Substitutions in an antibody Fv against the acetolactate synthase small subunit

Target, acetolactate synthase small subunit: MDQFQQYNHTPQRRVISLLVDNQNGVLARVASLFCRRGFNIDSLTVSATNDPAISRITVTLHGDEQALSQLLLQTERLEVTRQIFELDPAKSLQRELLLLKVACDNQNRAELREISAIYKAKIIDLSPDSMVFELTGKPDKIDAFLTMFNGYEILEQCRTGVTALERGGKHEHMQKPKQEVSESQFPLPGMHCPEA

Starting Fv, numbered sequentially along each chain: VH: EVQLQQSGAELVKPGSSVKISCKTSGDNVDYVRMNWVKQSHGKSLEWIGNILFLIGSTRYNQKFKGKATLTVDKSSSTAYIQLNSLTSEDSAVYYCARLEPLDPYTLIFKGFYWGQGTTLTVSS VL: DIVMTQSPASLSASVGDTVTITCRASEFISNFLTWYQQKQGGSPQLLVYAASNLGDAVPSRFSGSGSGTQFSLKINRLQPEDFGTYYCQHYRRFISAFGGGTKLEIK

Predicted starting complex, target first:
Amino acid sequence: MDQFQQYNHTPQRRVISLLVDNQNGVLARVASLFCRRGFNIDSLTVSATNDPAISRITVTLHGDEQALSQLLLQTERLEVTRQIFELDPAKSLQRELLLLKVACDNQNRAELREISAIYKAKIIDLSPDSMVFELTGKPDKIDAFLTMFNGYEILEQCRTGVTALERGGKHEHMQKPKQEVSESQFPLPGMHCPEA
Amino acid sequence: EVQLQQSGAELVKPGSSVKISCKTSGDNVDYVRMNWVKQSHGKSLEWIGNILFLIGSTRYNQKFKGKATLTVDKSSSTAYIQLNSLTSEDSAVYYCARLEPLDPYTLIFKGFYWGQGTTLTVSS
Amino acid sequence: DIVMTQSPASLSASVGDTVTITCRASEFISNFLTWYQQKQGGSPQLLVYAASNLGDAVPSRFSGSGSGTQFSLKINRLQPEDFGTYYCQHYRRFISAFGGGTKLEIK
Repeated sequence: MDQFQQYNHTPQRRVISLLVDNQNGVLARVASLFCRRGFNIDSLTVSATNDPAISRITVTLHGDEQALSQLLLQTERLEVTRQIFELDPAKSLQRELLLLKVACDNQNRAELREISAIYKAKIIDLSPDSMVFELTGKPDKIDAFLTMFNGYEILEQCRTGVTALERGGKHEHMQKPKQEVSESQFPLPGMHCPEA
Repeated sequence: EVQLQQSGAELVKPGSSVKISCKTSGDNVDYVRMNWVKQSHGKSLEWIGNILFLIGSTRYNQKFKGKATLTVDKSSSTAYIQLNSLTSEDSAVYYCARLEPLDPYTLIFKGFYWGQGTTLTVSS
Repeated sequence: DIVMTQSPASLSASVGDTVTITCRASEFISNFLTWYQQKQGGSPQLLVYAASNLGDAVPSRFSGSGSGTQFSLKINRLQPEDFGTYYCQHYRRFISAFGGGTKLEIK
């Protein structure tokens, strides 16, 4: 049976938030588990939280509900995982930063400036033959901005990946540290990543 | 899939003007830069110019400045070329052409998709 | 402006032949070169983009090669549907230039 034929439709982007112990090697363990389960990670951000012992990992990927639910259960069992949950777009704030370098000349510089103004991007570097834009926004805004450069010579592009928080005050995800799990039940074999 | 639909053939007299339309598919045409190309019978393709839907900015081949005027109407997703002071040398097929949407993840650019062409005949 | 010189201007060949069409740019254009096929009565259709990548649903008997200033389109085992006119195109910074075309006729 050809398993990848079941996945030829366009699955929706999913955003996962992890709170993990701030320890060496934690990111590698999480990434290995996601990769072993066949998920191709679109972006991953890691930062400290307001508690220096805890880091937040925000992962974006495409996948169906059942596969993702199993991935979340497996990741929750890691000793270092304090919490893991999928973010609901309607109940969360999601942001990404883009830096985009585009070739320009005297004939198209004004056009590029107008595009930047419309999308409220900042021009943060300008040379005789290039222009660099900075844009912060929701992933969809970043994607729409990039689409405007169809036909332009894009020299470099750098996206941070998504960072995200739930809306509102305290939430049910702010529960106690994760439950005790035997490490013998939770092996982390070598990583097998599909090519992106 | 990109689809371009041009207005029908035109038969006009010398000295007059004509306006040819090109409607493009898609939910959002802001990023679309519509190109126009002339092909005289038995001759090669000549690039006339282009126009960006978002702001109406244009670029013209120097040969066609004064002959051609490019405009867009975002609400109808339609680009236009107006040709003025027509002569028999303006008799040709006129094409619109555009790129497919940019994939923001791969940033790969492909070639143009073309309209079906509009035949313009300038005859007394 | 960049001038695209395409050769030959016409070419006669038989079904089953292999033919090569060339395109030369007056300046370095890296791989910003596209090949189109135009059949009689139709509009140009994409064959090859970025010098060597086949367009969607284009048969593998077509191949493009080259970079910089010299480019080629090769058609193996010509089929009856392959006869028509072929154009190369440079597109950079919104200025487009076309080659003069190559008319491929049945011998």

All structures and binding outcomes here were predicted by a model, and none was measured in an experiment.

Round 1 tried heavy-chain I55→Y + L107→A, and the pair was expected to hurt badly. In the starting design, the first baseline, I55 lay against the target's helical E111 and E114, while L107 in CDR-H3 rested on target I154 and Q157. The variant had no reliable pose. Tyrosine may have crowded the helix, or alanine may have been too short to reach its partners.

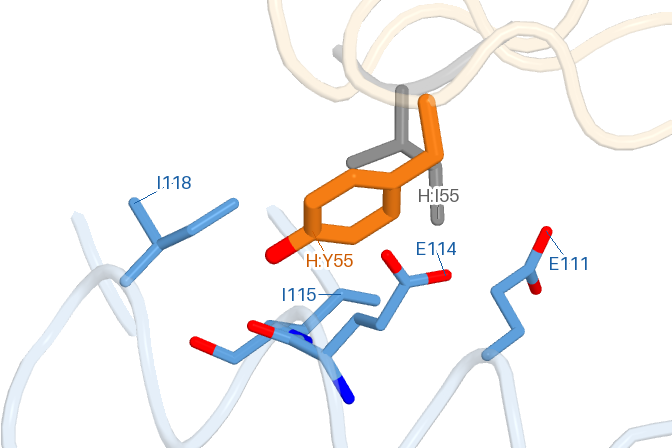
Heavy-chain I55→Y near target E111, E114, I115 and I118, with the old side chain gray, the new one orange and target residues blue. These views use one predicted model apiece and draw its polar contacts as dashes; the text counts only contacts that most of the models share.

Round 2, heavy-chain R33→Q + S57→I, ranked far lower than the baseline. R33 had made a salt bridge to target E111 and a hydrogen bond to target Y152, and S57 had also hydrogen-bonded to E111. The model could not place the variant with confidence. Removing both a positive charge and a hydroxyl probably left that carboxylate poorly partnered.

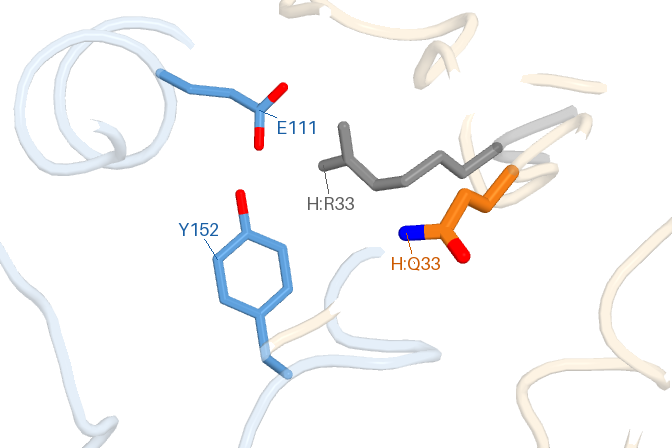
Heavy-chain R33→Q beside target E111 and Y152.

In round 3, heavy-chain Y31→H + L99→Q with light-chain F94→N gave a better predicted binder. H31 still touched target T147, though no longer M148, and Q99 lay against target N150 as leucine had. In CDR-L3, F94 had simply rested on target G151 and Y152, whereas N94 hydrogen-bonded to the backbone of N150 and paired its own backbone with that of G151. Light-chain R93 also gained a backbone bond to G151. A smaller polar residue may have let the two loops meet more closely, though no substitution was tested alone. All three entered the baseline.

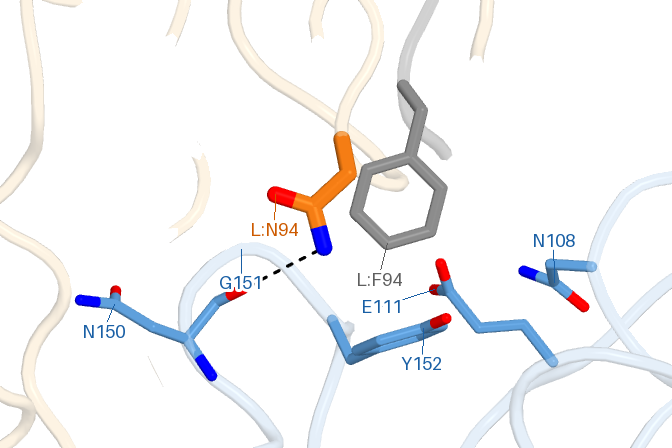
Light-chain F94→N beside target N150, G151 and Y152.

Round 4 made the single substitution light-chain R93→N, which was predicted to be helpful. Arginine, by then salt-bridged to target D105, gave way to a side chain that lost this bridge, while the backbone bond to target G151 remained. Heavy-chain L107 also slipped off target I154. These contacts did not explain the gain, but they suggested that this salt bridge was dispensable. N93 was carried forward.

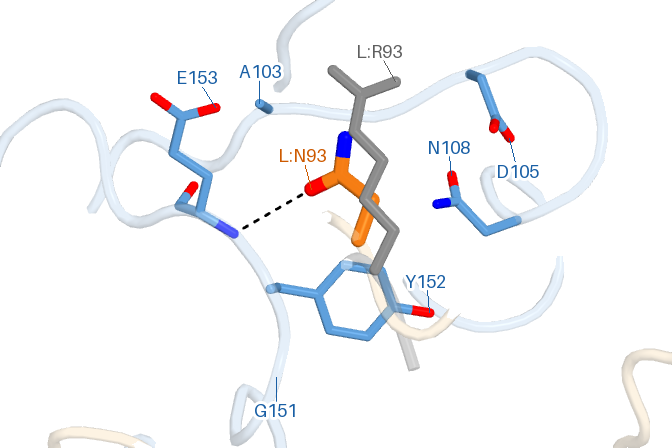
Light-chain R93→N near target D105, G151, Y152 and E153.

Heavy-chain L54→V + I55→R + Q99→N, in round 5, was far inferior by the score. L54 had covered target I118 and M148, I55 had lain along target E111 and E114, and Q99 had only grazed the target. No trustworthy pose emerged. Arginine might seem a natural partner for the glutamates, but their side chains also offer nonpolar stems to pack against, and valine may have left the neighboring hydrophobic patch uncovered.

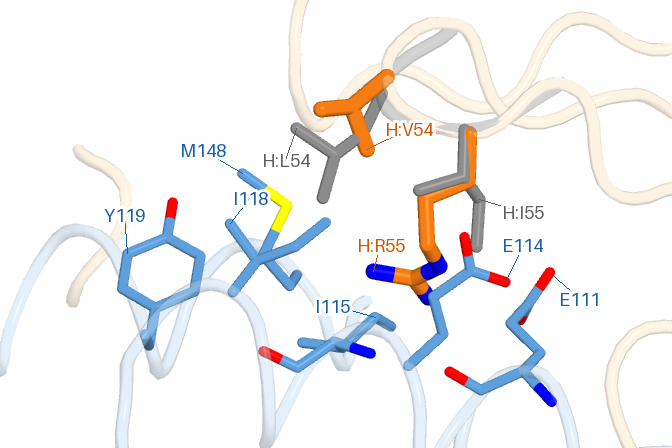
Heavy-chain L54→V + I55→R near target E111, E114, I118 and M148.

Round 6 introduced heavy-chain L102→F + P104→V and ranked higher. In the baseline, neither of these CDR-H3 positions held a steady contact any longer. F102 now packed against target L146, T147, F149 and N150, and V104 against target D143 and L146. Heavy-chain L107 regained target I154, while heavy-chain H31 lost a contact with M148 and light-chain N94 its bond to N150. The broad ring and branched valine plausibly covered nonpolar surface at the end of this helix. Both joined the baseline.

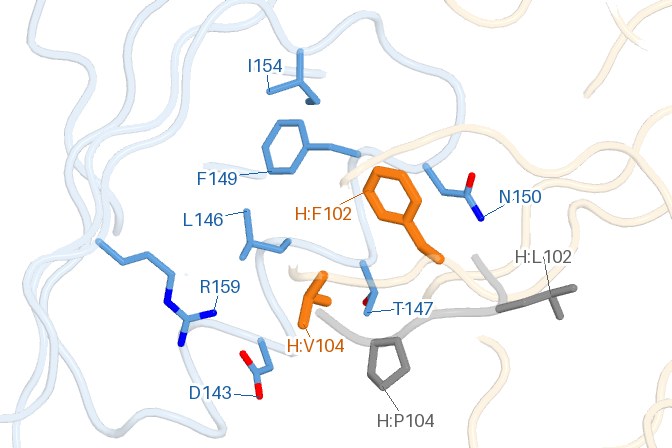
Heavy-chain L102→F + P104→V near target D143, L146, T147, F149 and N150.

Heavy-chain Y105→R, in round 7, was predicted to be harmless but no improvement. Tyrosine had only brushed target R13, and arginine found no lasting partner. Small gains elsewhere, including the return of the bond from light-chain N94 to target N150, made no evident difference. The position seemed peripheral, and Y105 stayed.

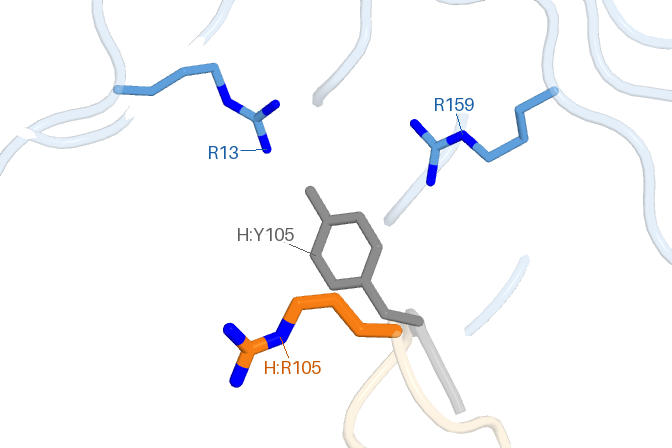
Heavy-chain Y105→R near target R13 and R159.

Round 8 combined heavy-chain D30→Y + S57→A + F102→D, producing a much poorer predicted binder. Position 30 remained marginal, A57 lost serine's hydrogen bond to target E111, and D102 kept none of the ring's packing. The pose shifted, with heavy-chain R59 leaving target D105 and Q107 for N108, E111 and Y152, and heavy-chain L52 losing E111. A carboxylate was probably ill suited to the surface around target L146, although the missing hydroxyl could also have mattered.

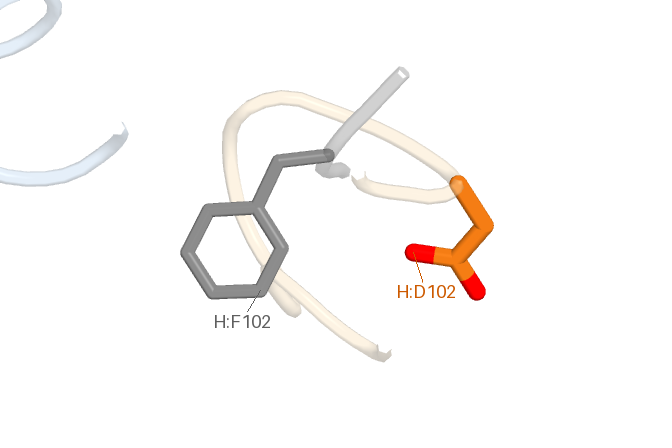
Heavy-chain F102→D, with no target residue close enough to be drawn.

In round 9, heavy-chain F102→L + L107→K with light-chain N93→K was expected to hurt. L102 reached only target N150, and K107 scarcely met Q157, where leucine had covered target L146, I154 and Q157. N93 had been bonding to the backbones of target G151 and E153, and K93 exchanged those bonds for a salt bridge to D105, which heavy-chain R59 lost. The new charge pair apparently could not repay the lost packing and hydrogen bonds.

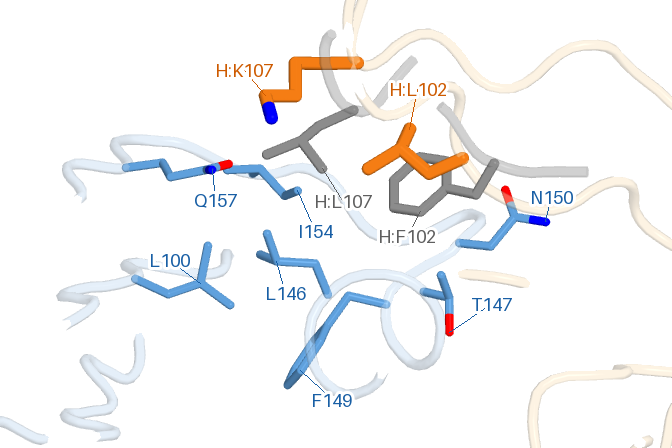
Heavy-chain F102→L + L107→K near target L146, F149, N150, I154 and Q157.

Round 10, heavy-chain R33→H + F102→V, was inferior by the score. Histidine still reached target E111, but through a hydrogen bond and packing in place of a salt bridge. V102 made no steady contact, and heavy-chain L107 came away from target L146 and Q157. Hydrophobicity alone seemed insufficient at 102, though the weaker pairing with E111 may have shared the cost.

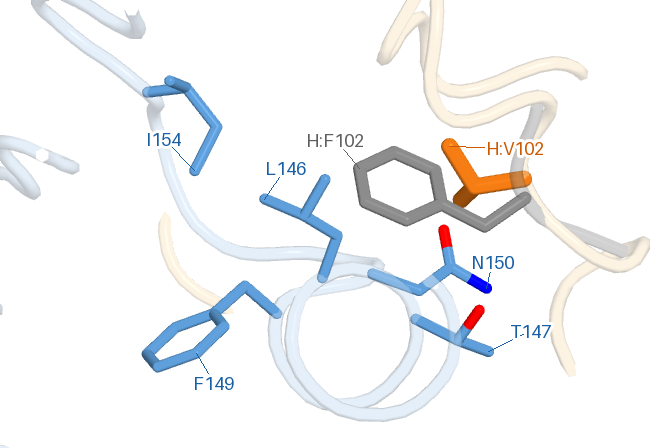
Heavy-chain F102→V near target L146, T147, F149 and N150.

Round 11 joined heavy-chain L54→Y to light-chain Y91→N + N93→S and ranked far lower. With no dependable pose, only the old contacts offered clues. Tyrosine may have been too bulky for leucine's place on target I118 and M148, and serine too short to reach the backbone of target E153. Y91 had merely skimmed target G151.

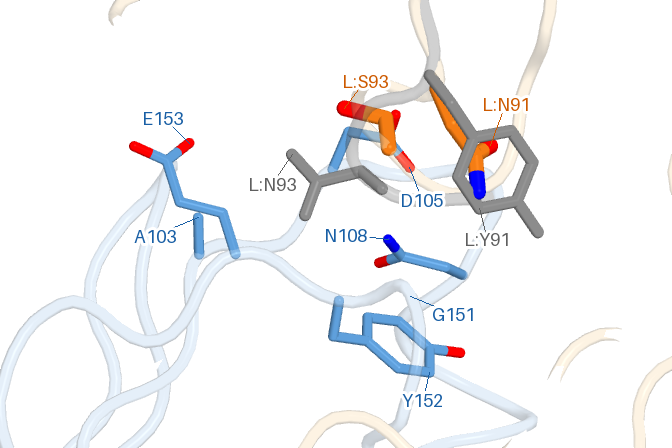
Light-chain Y91→N + N93→S near target G151, Y152 and E153.

Heavy-chain F102→Q with light-chain N93→R made round 12 a poorer predicted binder. Q102 left the helix end and only grazed target Q3, while heavy-chain E100 lost its backbone bond to target N150 and L107 its contact with Q157. R93 kept the backbone pairing with target G151 but bound E153 by a salt bridge instead of through that residue's backbone. The result agreed with round 4, though the loss of the ring could also account for it.

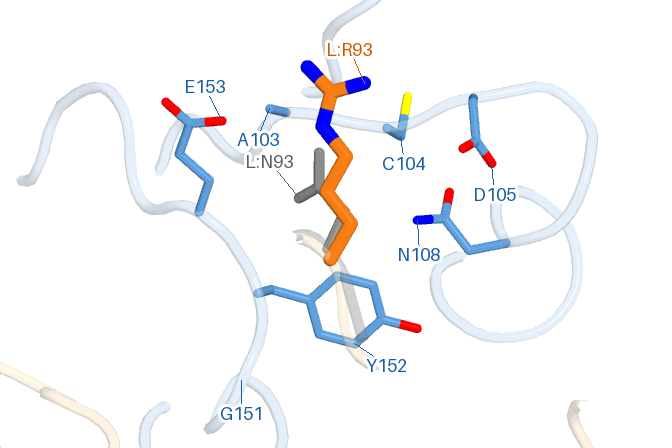
Light-chain N93→R near target D105, G151, Y152 and E153.

For round 13, heavy-chain E100→Q + P101→L with light-chain Y91→N ranked about level with the baseline. Position 100 bonded to target N150 through its backbone, which glutamine could do equally well, and positions 101 and 91 stayed at the fringe. Light-chain N93 and N94 gained contacts while heavy-chain L52 and L107 lost some. The substitutions were not kept, but their tolerance suggested that Y91→N had not been the main problem in round 11.

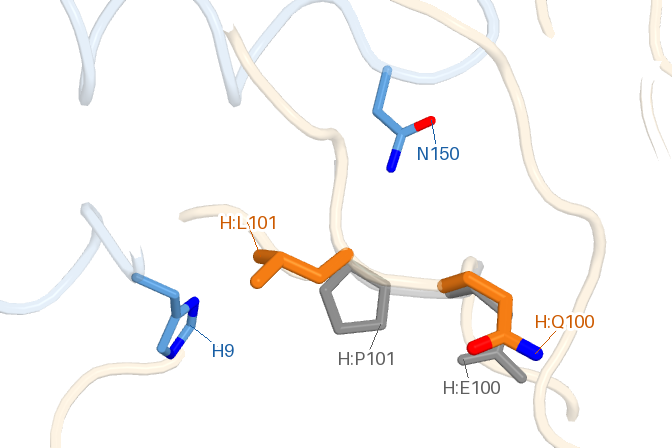
Heavy-chain E100→Q + P101→L near target H9 and N150.

Round 14 paired heavy-chain L52→V with light-chain N93→L and was predicted to be very harmful. L52 had nestled against target E111, I115 and M148, and valine may not have spanned them. Leucine at 93 was close to asparagine in size but had no polar group to offer the backbone of target E153. The pose was too uncertain to separate these possibilities.

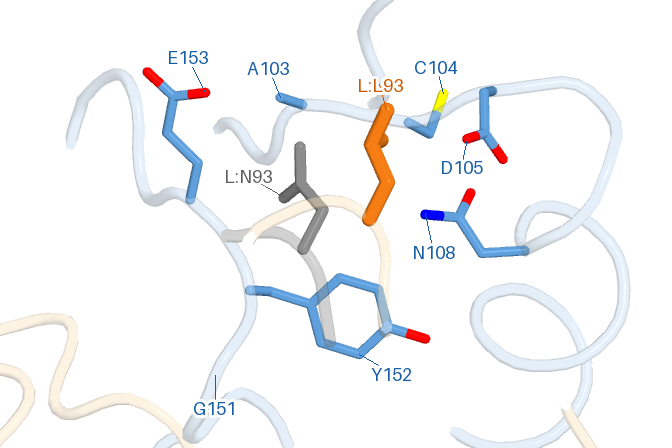
Light-chain N93→L near target G151, Y152 and E153.

Heavy-chain D30→G + R33→Y + L107→I, in round 15, was expected to hurt severely. D30 had contributed little contact, but tyrosine could not reproduce the salt bridge from R33 to target E111, and isoleucine's different branching may have fitted target L146, I154 and Q157 less well. Without a credible pose, these remained inferences.

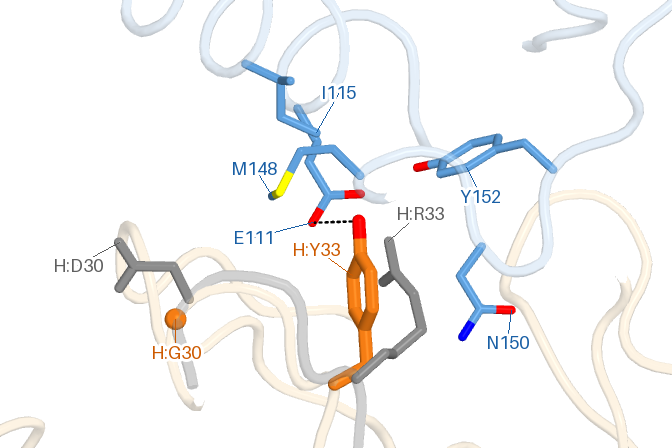
Heavy-chain D30→G + R33→Y near target E111, M148 and Y152.

Round 16 changed only light-chain N93→G, and it ranked far lower. No convincing pose was found. Glycine could in principle keep the backbone pairing with target G151, but it removed the side chain that bonded to E153 and probably made the loop more flexible. Here the loss could be assigned to one position.

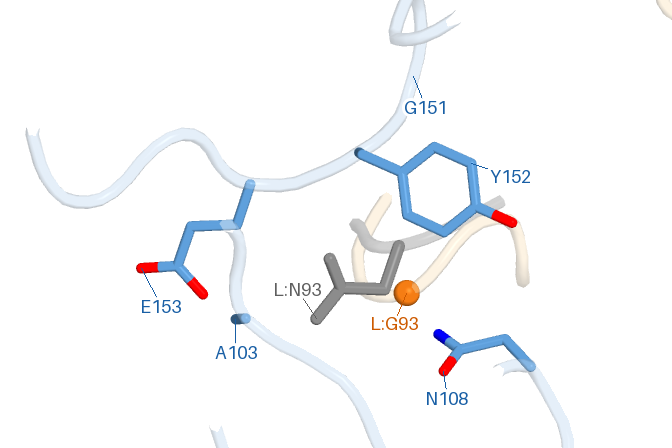
Light-chain N93→G near target G151, Y152 and E153.

In round 17, light-chain Y91→L + R92→N gave a far poorer predicted binder. Y91 had hardly met the target, whereas R92 had formed a salt bridge with target E153. The variant could not be placed reliably. Since position 91 had tolerated asparagine in round 13, the lost charge was the likelier cause, though leucine could have disturbed the loop.

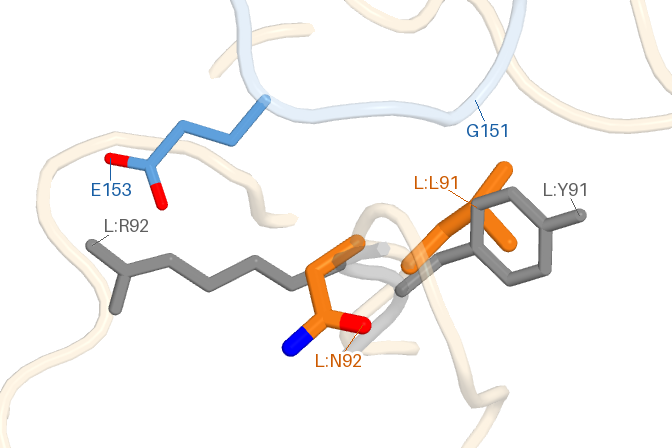
Light-chain Y91→L + R92→N near target G151 and E153.

The best design was the baseline set in round 6, carrying heavy-chain Y31→H + L99→Q + L102→F + P104→V and light-chain R93→N + F94→N. It ranked far higher than the start, and its predicted interface was confident.

Final Fv: VH: EVQLQQSGAELVKPGSSVKISCKTSGDNVDHVRMNWVKQSHGKSLEWIGNILFLIGSTRYNQKFKGKATLTVDKSSSTAYIQLNSLTSEDSAVYYCARQEPFDVYTLIFKGFYWGQGTTLTVSS VL: DIVMTQSPASLSASVGDTVTITCRASEFISNFLTWYQQKQGGSPQLLVYAASNLGDAVPSRFSGSGSGTQFSLKINRLQPEDFGTYYCQHYRNNISAFGGGTKLEIK

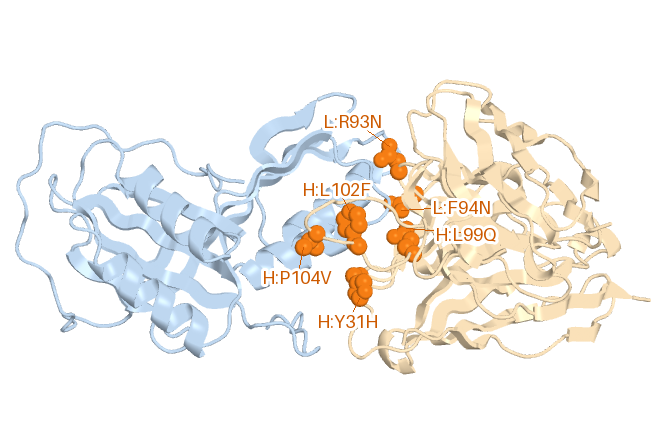
The final complex, with the target pale blue, the binder pale orange and side chains that differ from the start as orange spheres.

On the helix carrying target E111, the predictions favored heavy-chain R33 and S57 as charged and hydroxyl partners, with aliphatic L52, L54 and I55 covering the surface from E111 to I118 and M148. Heavy-chain R59 held target D105 and Q107. Around target L146, they favored an aromatic ring at heavy-chain 102, flanked by V104 and L107. Along the target loop from N150 to E153, they favored asparagines at light-chain 93 and 94 for backbone hydrogen bonding, with light-chain R92 pairing with E153.

The predictions disfavored variants that removed those charge pairs, resized the CDR-H2 hydrophobics, put smaller or polar residues at heavy-chain 102, or replaced light-chain N93, and new salt bridges did not rescue them. Heavy-chain 100, 101 and 105 and light-chain 91 looked more tolerant. Most of these preferences rested on combined substitutions, with light-chain N93 the most directly supported.